Interviewer: The target is a DksA C4-type domain-containing protein from Comamonas aquatica, and the binder is an antibody Fv.

Target sequence: MSAPLHPLLEDVQLECRNGWYNIVRVLCEQLQDQADRFGAPEPKVLEVKEKYGTLHFYANQCSQTQYALIELAEELSAHTCEVCGKAATLRRFGWLQTLCEEHAEDAGTC

Starting design: VH: EVQLVESGGGLVQPGGSLRLSCAASGFSVYLYGVHWVRQAPGKGLEWVAVIKPSSLLTAYADSVKGRFTISADTSKNTAYLQMNSLRAEDTAVYYCARDLYSSTGGLAYWGQGTLVTVSS VL: DIQMTQSPSSLSASVGDRVTITCRASQDIKFHLAWYQQKPGKAPKLLIYSATELQSGVPSRFSGSGSGTDFTLTISSLQPEDFATYYCQQYDDYPWTFGQGTKVEIK

Co-folded model of the target and the binder:
């Protein structure tokens, strides 16, 4: 089995495309830093997935600061191509997806 | 502090229209899901609709699709429910509500509710 | 749509009793379940989120358990102020849906 992007994700399967993996990894690093340096709790990550075109990062046992970091990451996903990580917009193809122009064209032809 | 205040309820005839308002304070309507939940007299809770402008999210219960439209005016920090083609079964107290955290469900903040009565 | 079925529809209990209310989802909703208390003339109050997490300010006699399709709300020692109607609600997928409610009456 491949190593998780971060130890906080050890028991969690990422249910999103690779284009958001840097967002998720950086988020986990910042959540852990809050616990390590500022006395915040160790977060319990329950689920990480795409839903309705944006990242949904479900965690319990977070401080208010940790929840604010999660909310920021989720909002950034609405501007980040789910496939490749380049600048993107939310698009409606009968359902919501956040895709760059290149991958929006691919979705239209597949 | 998070607060939600509904307004715009009243008596309306079947086939009529009404617009409900949900004035929010203590958070940005642009960044959070704002929901409408209704309760007919003596009955249970029914989720009606959600809007989250930052993610272009809208969704509706099947019972109201095509008749109700949820919207938001971020400059007034207010969400709206436009209700058209009203029926007797739409009679209810309408609550607006916000989730606990943007990614965590559970409607933690509720308004006081506004009564809509649809009768001839 | 995900159907939520609560049981029982009503119950009567004495102060101090252990009360259990169940909720079943028509499909796997993982942990995406909330419990609410509602008193007459008031808006609902969130008790439990993520199936098991106690909301801030809620007395510890309330607890939630379960995952997947079967969920339980427990009141370990019923108090007079717990007379209310209780609802479960899934937030796994839109449209969000509530159970029909369970009315708890004090004998």
């Amino acid at each position: 089995m491949s190593a998780p992007l971060h130890p906080l994700l050890e028991d969690v399967q990422l249910e999103c495309r690779n284009g958001w993996y840097n967002i998720v990894r950086v988020l986990c690093e910042q959540l852990q830093d809050q616990a390590d340096r500022f006395g915040a709790p160790e977060p319990k990550v329950l689920e990480v997935k795409e839903k309705y075109g944006t990242l949904h990062f479900y965690a319990n046992q977070c401080s208010q600061t940790q929840y604010a970091l999660i909310e920021l990451a989720e909002e950034l996903s609405a501007h980040t191509c789910e496939v490749c990580g380049k600048a993107a917009t939310l698009r409606r193809f009968g359902w919501l997806q956040t895709l760059c122009e290149e991958h929006a064209e691919d979705a239209g032809t597949c | 502090e998070v607060q939600l205040v509904e307004s715009g309820g009243g008596l309306v005839q079947p086939g009529g229209s009404l617009r409900l308002s949900c004035a929010a304070s203590g958070f940005s309507v642009y960044l959070y899901g704002v929901h409408w939940v209704r309760q007919a007299p003596g009955k249970g809770l029914e989720w009606v609709a959600v809007i989250k402008p930052s993610s272009l999210l809208t969704a509706y219960a099947d019972s109201v699709k095509g008749r109700f439209t949820i919207s938001a005016d971020t400059s007034k920090n207010t969400a709206y429910l436009q209700m058209n083609s009203l029926r007797a079964e739409d009679t209810a107290v309408y609550y607006c509500a916000r989730d606990l955290y943007s990614s965590t469900g559970g409607l933690a903040y509720w308004g006081q509710g506004t009564l809509v009565t649809v009768s001839s | 749509d995900i159907q939520m079925t609560q049981s029982p529809s009503s119950l009567s209990a004495s102060v101090g009793d252990r009360v259990t209310i169940t909720c079943r989802a028509s499909q796997d909703i993982k942990f995406h379940l909330a419990w609410y208390q509602q008193k007459p003339g008031k808006a609902p109050k969130l008790l439990i989120y993520s199936a098991t997490e106690l909301q801030s300010g809620v007395p510890s006699r309330f607890s939630g358990s379960g995952s997947g399709t079967d969920f339980t709300l427990t009141i370990s020692s019923l108090q007079p102020e717990d007379f209310a109607t209780y609802y479960c609600q899934q937030y796994d997928d839109y449209p969000w849906t509530f159970g029909q409610g369970t009315k708890v009456e004090i004998k």

How does the antibody sit?

Designer: It spans a helix and neighboring strands. Numbering is sequential along each chain, with HC for the heavy chain and LC for the light. HC loops meet Y67, E71, E74 and E75 on the target's helix, while LC loops cover target E47, K51, Y58 and N60. Both chains reach target Y52, in a loop. All structures and outcomes here are computed, with binding judged by a predicted interface score instead of an experiment.

Interviewer: The first step is LC D93E+Y94D. In CDR-L3, D93 hydrogen-bonds to target Y52 and Y94 lies against it. What happens?

Designer: The pair is predicted to weaken binding, so the starting design remains the baseline. The variant has no reliable placement. Trading an aromatic neighbor of Y52 for a charge may be costly, but the two mutations can't be separated.

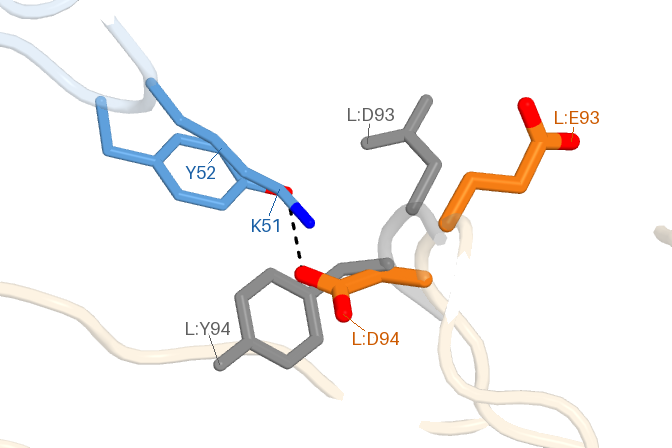
LC D93E+Y94D near target K51 and Y52, with old side chains gray, new ones orange and target residues blue. Dashes in these pictures mark polar contacts in a single prediction; some don't hold up in repeat predictions, and the text doesn't count them.

Interviewer: What about HC S54Y, in CDR-H2, where the serine hydrogen-bonds to target E75?

Designer: It is inferior by the score. The model is unsure where this variant sits, so I can only suspect that tyrosine is too long to reproduce the serine's bond.

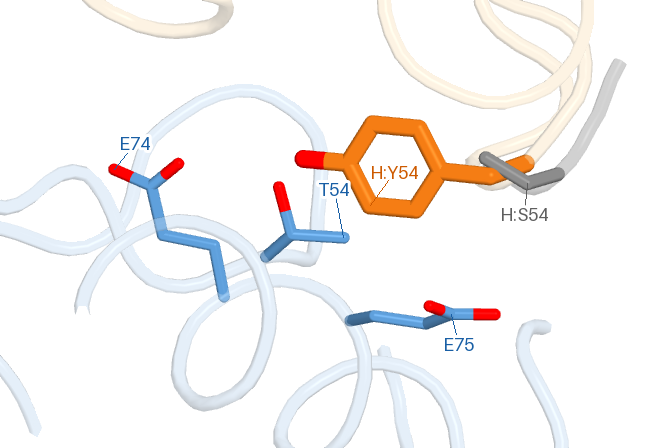
HC S54Y beside target T54, E74 and E75.

Interviewer: Next is HC S102D + LC E53S. S102, in CDR-H3, rests against target E71, bonds to it through the backbone, and hydrogen-bonds to target E74. E53, in CDR-L2, leans on target N60.

Designer: Predicted binding falls sharply, and no dependable pose emerges. An aspartate between two glutamates would plausibly be repelled, though the LC mutation may share the blame.

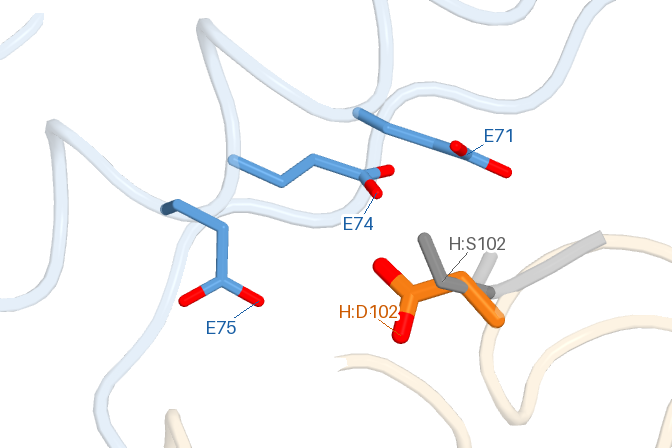
HC S102D laid onto the baseline pose, with target E71, E74 and E75.

Interviewer: And LC D93M+Y94W, replacing the same two partners of target Y52?

Designer: That is far inferior by the score, with the placement again uncertain. Methionine gives up aspartate's hydrogen bonding, and tryptophan may be too bulky. Either could matter.

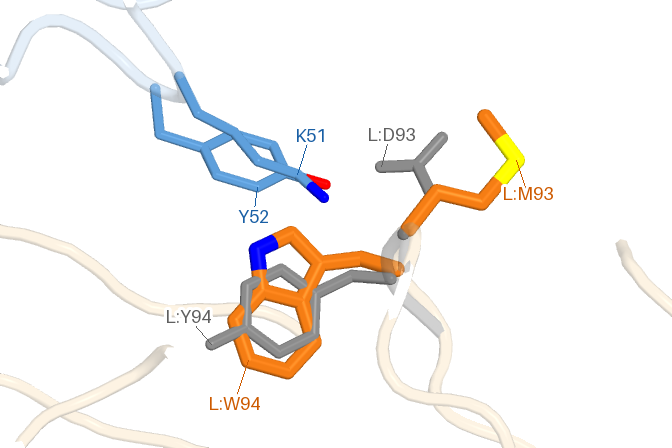
LC D93M+Y94W laid onto the baseline pose, near target K51 and Y52.

Interviewer: HC S55, in CDR-H2, only grazes target T54, L90 and L96. How does S55F fare?

Designer: It is predicted to weaken binding greatly. With no trustworthy pose, the contacts can't say why this baseline takes the ring so poorly.

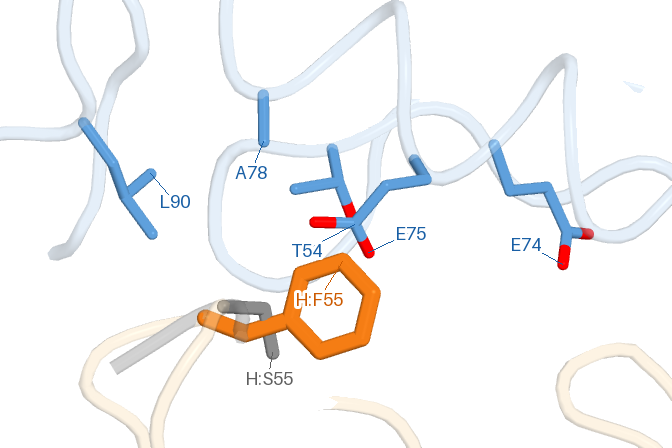
HC S55F among target T54, E74, E75, A78 and L90.

Interviewer: What does LC E53L do on its own, at the contact with target N60?

Designer: It is far inferior by the score, and the complex can't be modelled with confidence. Leucine can't hydrogen-bond through its side chain, so I infer that it suits these polar surroundings less than glutamate does.

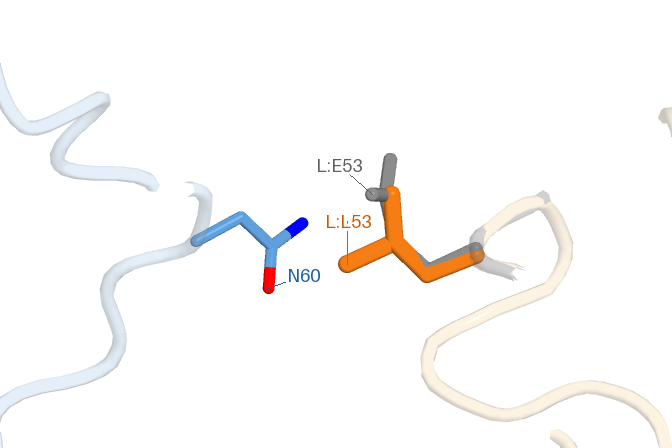
LC E53L laid onto the baseline pose, next to target N60.

Interviewer: Now HC T104Q, in CDR-H3. The threonine just brushes target Y58 and A59.

Designer: This is predicted to strengthen binding and becomes the baseline. The glutamine hydrogen-bonds to the backbone of target F57 and lies against Y58. Its extra length probably brings an amide within reach of the strand's exposed backbone.

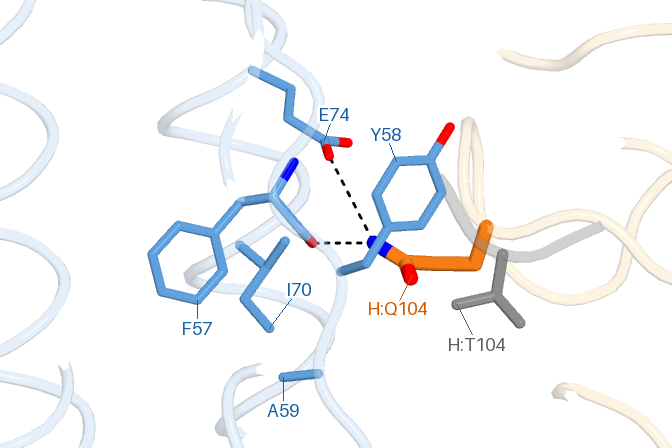
HC T104Q with target F57, Y58, A59, I70 and E74.

Interviewer: HC L56, in CDR-H2, nestles against target L90 and L96, and its backbone bonds to target R92. What comes of L56I?

Designer: It is inferior by the score. Isoleucine keeps L90 but loses the L96 contact and the bond to R92. The two side chains are similarly hydrophobic, so branching closer to the backbone probably spoils the fit.

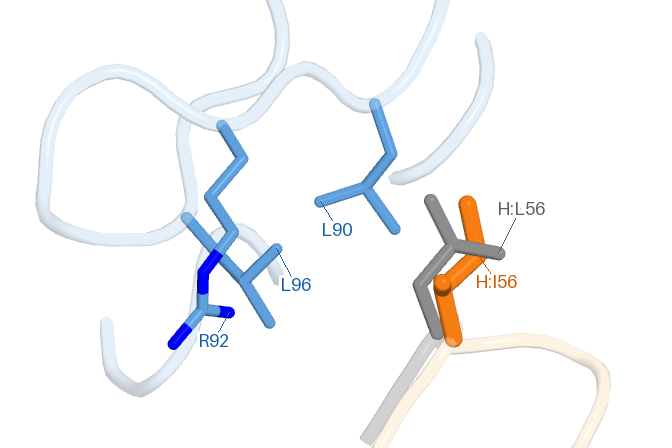
HC L56I against target L90, R92 and L96.

Interviewer: Then LC H32R, in CDR-L1. The histidine hydrogen-bonds to target E47 and touches target Y58.

Designer: The mutation is superior by the score and joins the baseline. Arginine keeps the Y58 contact and forms a salt bridge with E47. It also comes close to the positive charges of target K49 and K51, but the bridge apparently outweighs that repulsion.

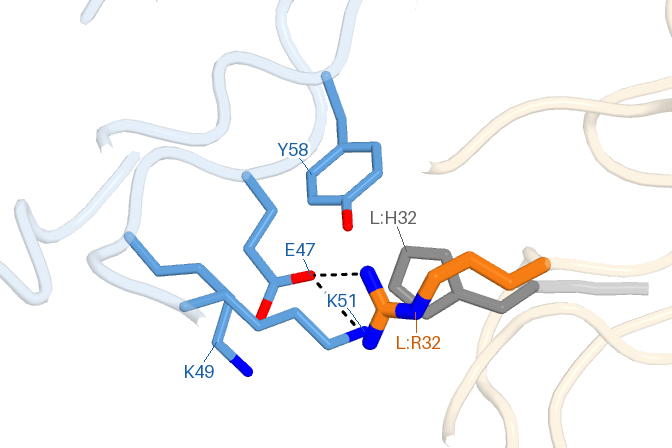
LC H32R with target E47, K49, K51 and Y58.

Interviewer: HC S54Y comes up again on this baseline, where the serine still hydrogen-bonds to target E75. What now?

Designer: Once more it is predicted to weaken binding. This time there is a pose to read: tyrosine lies against E75 without the hydrogen bond, and HC K52 loses its salt bridge to E75. The ring seems a poor exchange for those polar contacts.

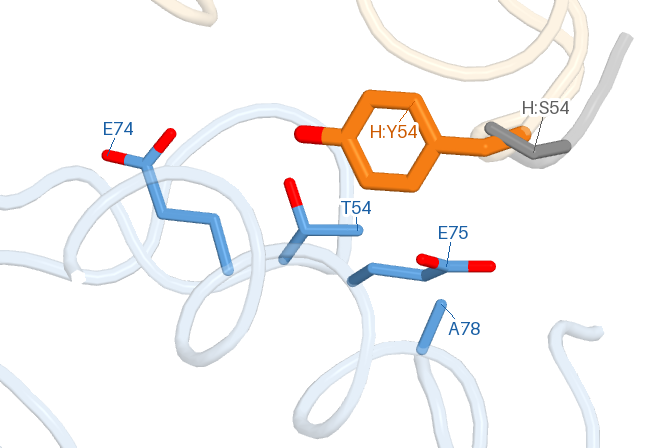
HC S54Y near target T54, E74, E75 and A78.

Interviewer: What about HC Y32K, in CDR-H1? The tyrosine rests on target E71 and hydrogen-bonds to it.

Designer: It is predicted to strengthen binding, and the baseline takes it up. Lysine makes a salt bridge with E71. On this acidic helix face, a positive charge is probably worth more than the ring's contact.

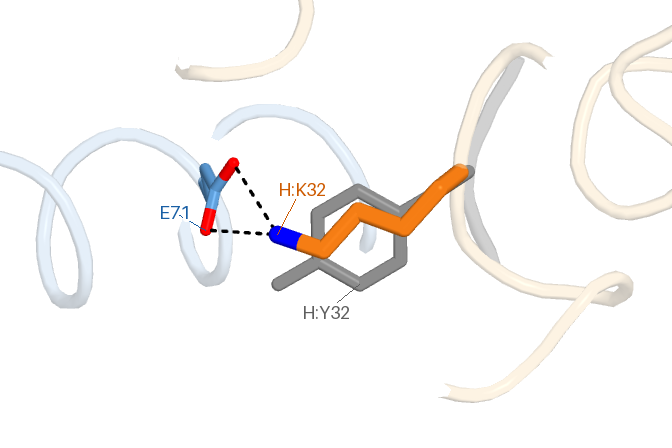
HC Y32K facing target E71.

Interviewer: The next step is HC S55G + LC R32F. S55 still skims target T54, L90 and L96, while R32 bridges to target E47 and touches Y58.

Designer: The pair is inferior by the score. Glycine makes only faint contacts. Phenylalanine retains Y58 but can't pair with E47, and LC K30 now sits near the like charge of target K49. The lost bridge is a likely cause, though glycine's flexibility may contribute.

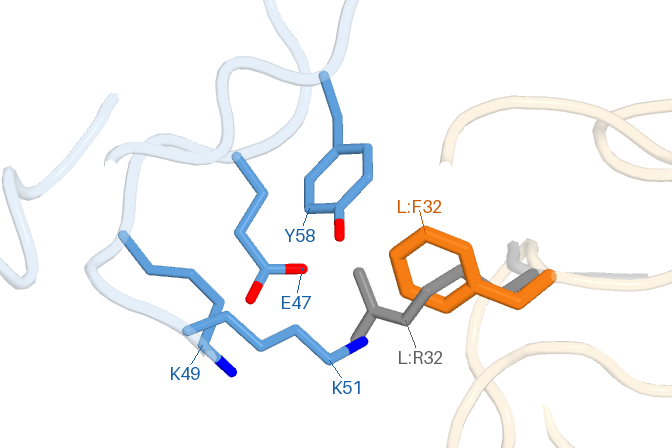
LC R32F with target E47, K49, K51 and Y58.

Interviewer: And HC Q104N + LC R32H? In this baseline, Q104 bonds to the backbone of target F57 and A59 and touches target Y67. R32 has its E47 bridge and Y58 contact.

Designer: Together they are predicted to weaken binding. Asparagine, one carbon shorter, loses both backbone bonds and hardly reaches A59 or Y67. Histidine keeps Y58 but returns to a hydrogen bond with E47. Both losses fit the earlier steps, although their shares are unknown.

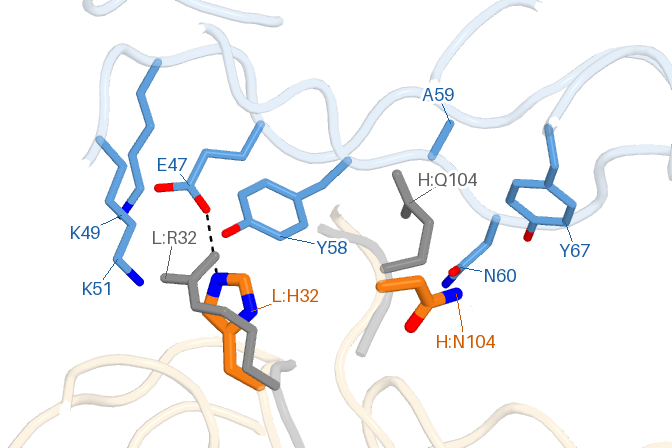
HC Q104N + LC R32H with target E47, K49, K51, Y58, A59, N60 and Y67.

Interviewer: How about HC L31Y+S54D? L31, in CDR-H1, now makes only glancing contact with target E75, and S54 hydrogen-bonds to that glutamate.

Designer: It is inferior by the score. Tyrosine settles against E75, but aspartate bonds to target H79 instead, and the bridge from HC K52 to E75 disappears. An acid probably makes a poor neighbor for E75, though I can't rule out a cost from the tyrosine.

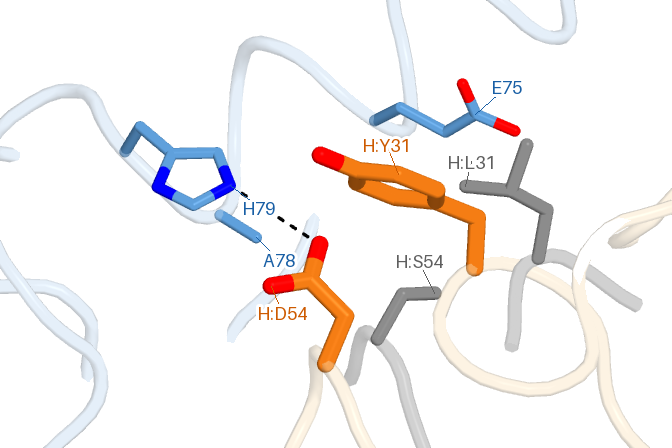
HC L31Y+S54D near target E75, A78 and H79.

Interviewer: Next, HC S55F+L57I, both in CDR-H2. S55 lightly touches target T54, L90 and L96, and L57 now scarcely meets target Y52.

Designer: The pair is predicted to strengthen binding and becomes the baseline. Phenylalanine lies against target T54, E74 and E75, and isoleucine makes firm contact with Y52. That added packing may offset the loss of HC K52's bridge to E75. S55F alone does badly on the starting design, so context seems to matter, but whether L57I or the mutations adopted in between make the difference is unresolved.

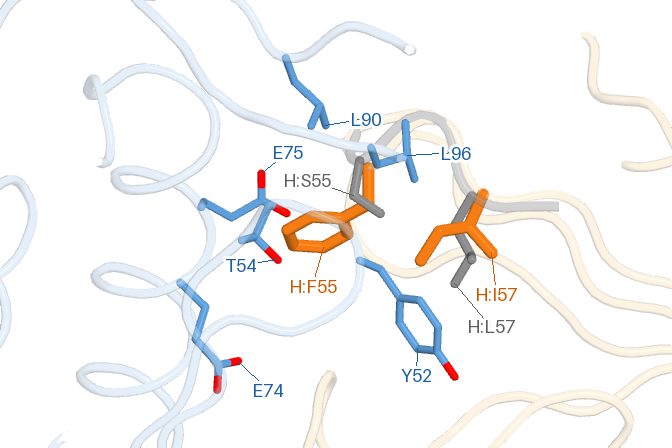
HC S55F+L57I with target Y52, T54, E74, E75, L90 and L96.

Interviewer: What of LC E53H? The glutamate touches target N60 and now also hydrogen-bonds to the backbone of target Q61.

Designer: It is inferior by the score. Histidine touches both N60 and Q61 but lacks the backbone bond, and a new hydrogen bond from LC Y49 to target Y67 doesn't make up the difference. As with leucine, the carboxylate seems to be missed.

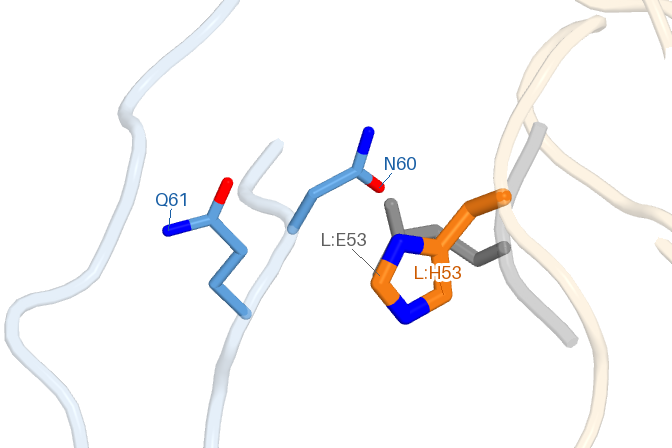
LC E53H beside target N60 and Q61.

Interviewer: Which design comes out best overall?

Designer: The one carrying HC Y32K+S55F+L57I+T104Q and LC H32R. It is far superior to the start by the score, and its interface is predicted with confidence.

Final design: VH: EVQLVESGGGLVQPGGSLRLSCAASGFSVYLKGVHWVRQAPGKGLEWVAVIKPSFLITAYADSVKGRFTISADTSKNTAYLQMNSLRAEDTAVYYCARDLYSSQGGLAYWGQGTLVTVSS VL: DIQMTQSPSSLSASVGDRVTITCRASQDIKFRLAWYQQKPGKAPKLLIYSATELQSGVPSRFSGSGSGTDFTLTISSLQPEDFATYYCQQYDDYPWTFGQGTKVEIK

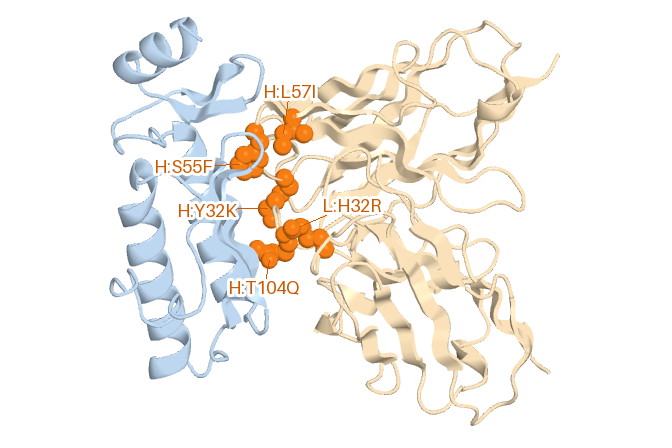
The whole final complex, with the target pale blue, the binder pale orange and the side chains that differ from the start as orange spheres.

Interviewer: So what does this target want from a binder?

Designer: The predictions favor positive side chains facing two target glutamates: lysine at HC 32 for E71, and arginine at LC 32 for E47, alongside LC K30. They favor glutamine at HC 104, long enough to reach the backbone of target F57 and A59, and serines at HC 54 and 102 against the acidic helix.

For packing, they favor leucine at HC 56 against target L90 and L96, and phenylalanine at HC 55 together with isoleucine at HC 57 in the final setting. HC Y101 and LC F31, never varied, cover target Y67 and Y58. LC E53 is best kept for target N60 and Q61, as is the LC D93 and Y94 pair for target Y52.

They disfavor a bulky ring at HC 54, isoleucine at HC 56, and leucine or histidine at LC 53. Acids beside the helix glutamates and a shorter amide at HC 104 also look worth avoiding, though that evidence comes only from paired mutations.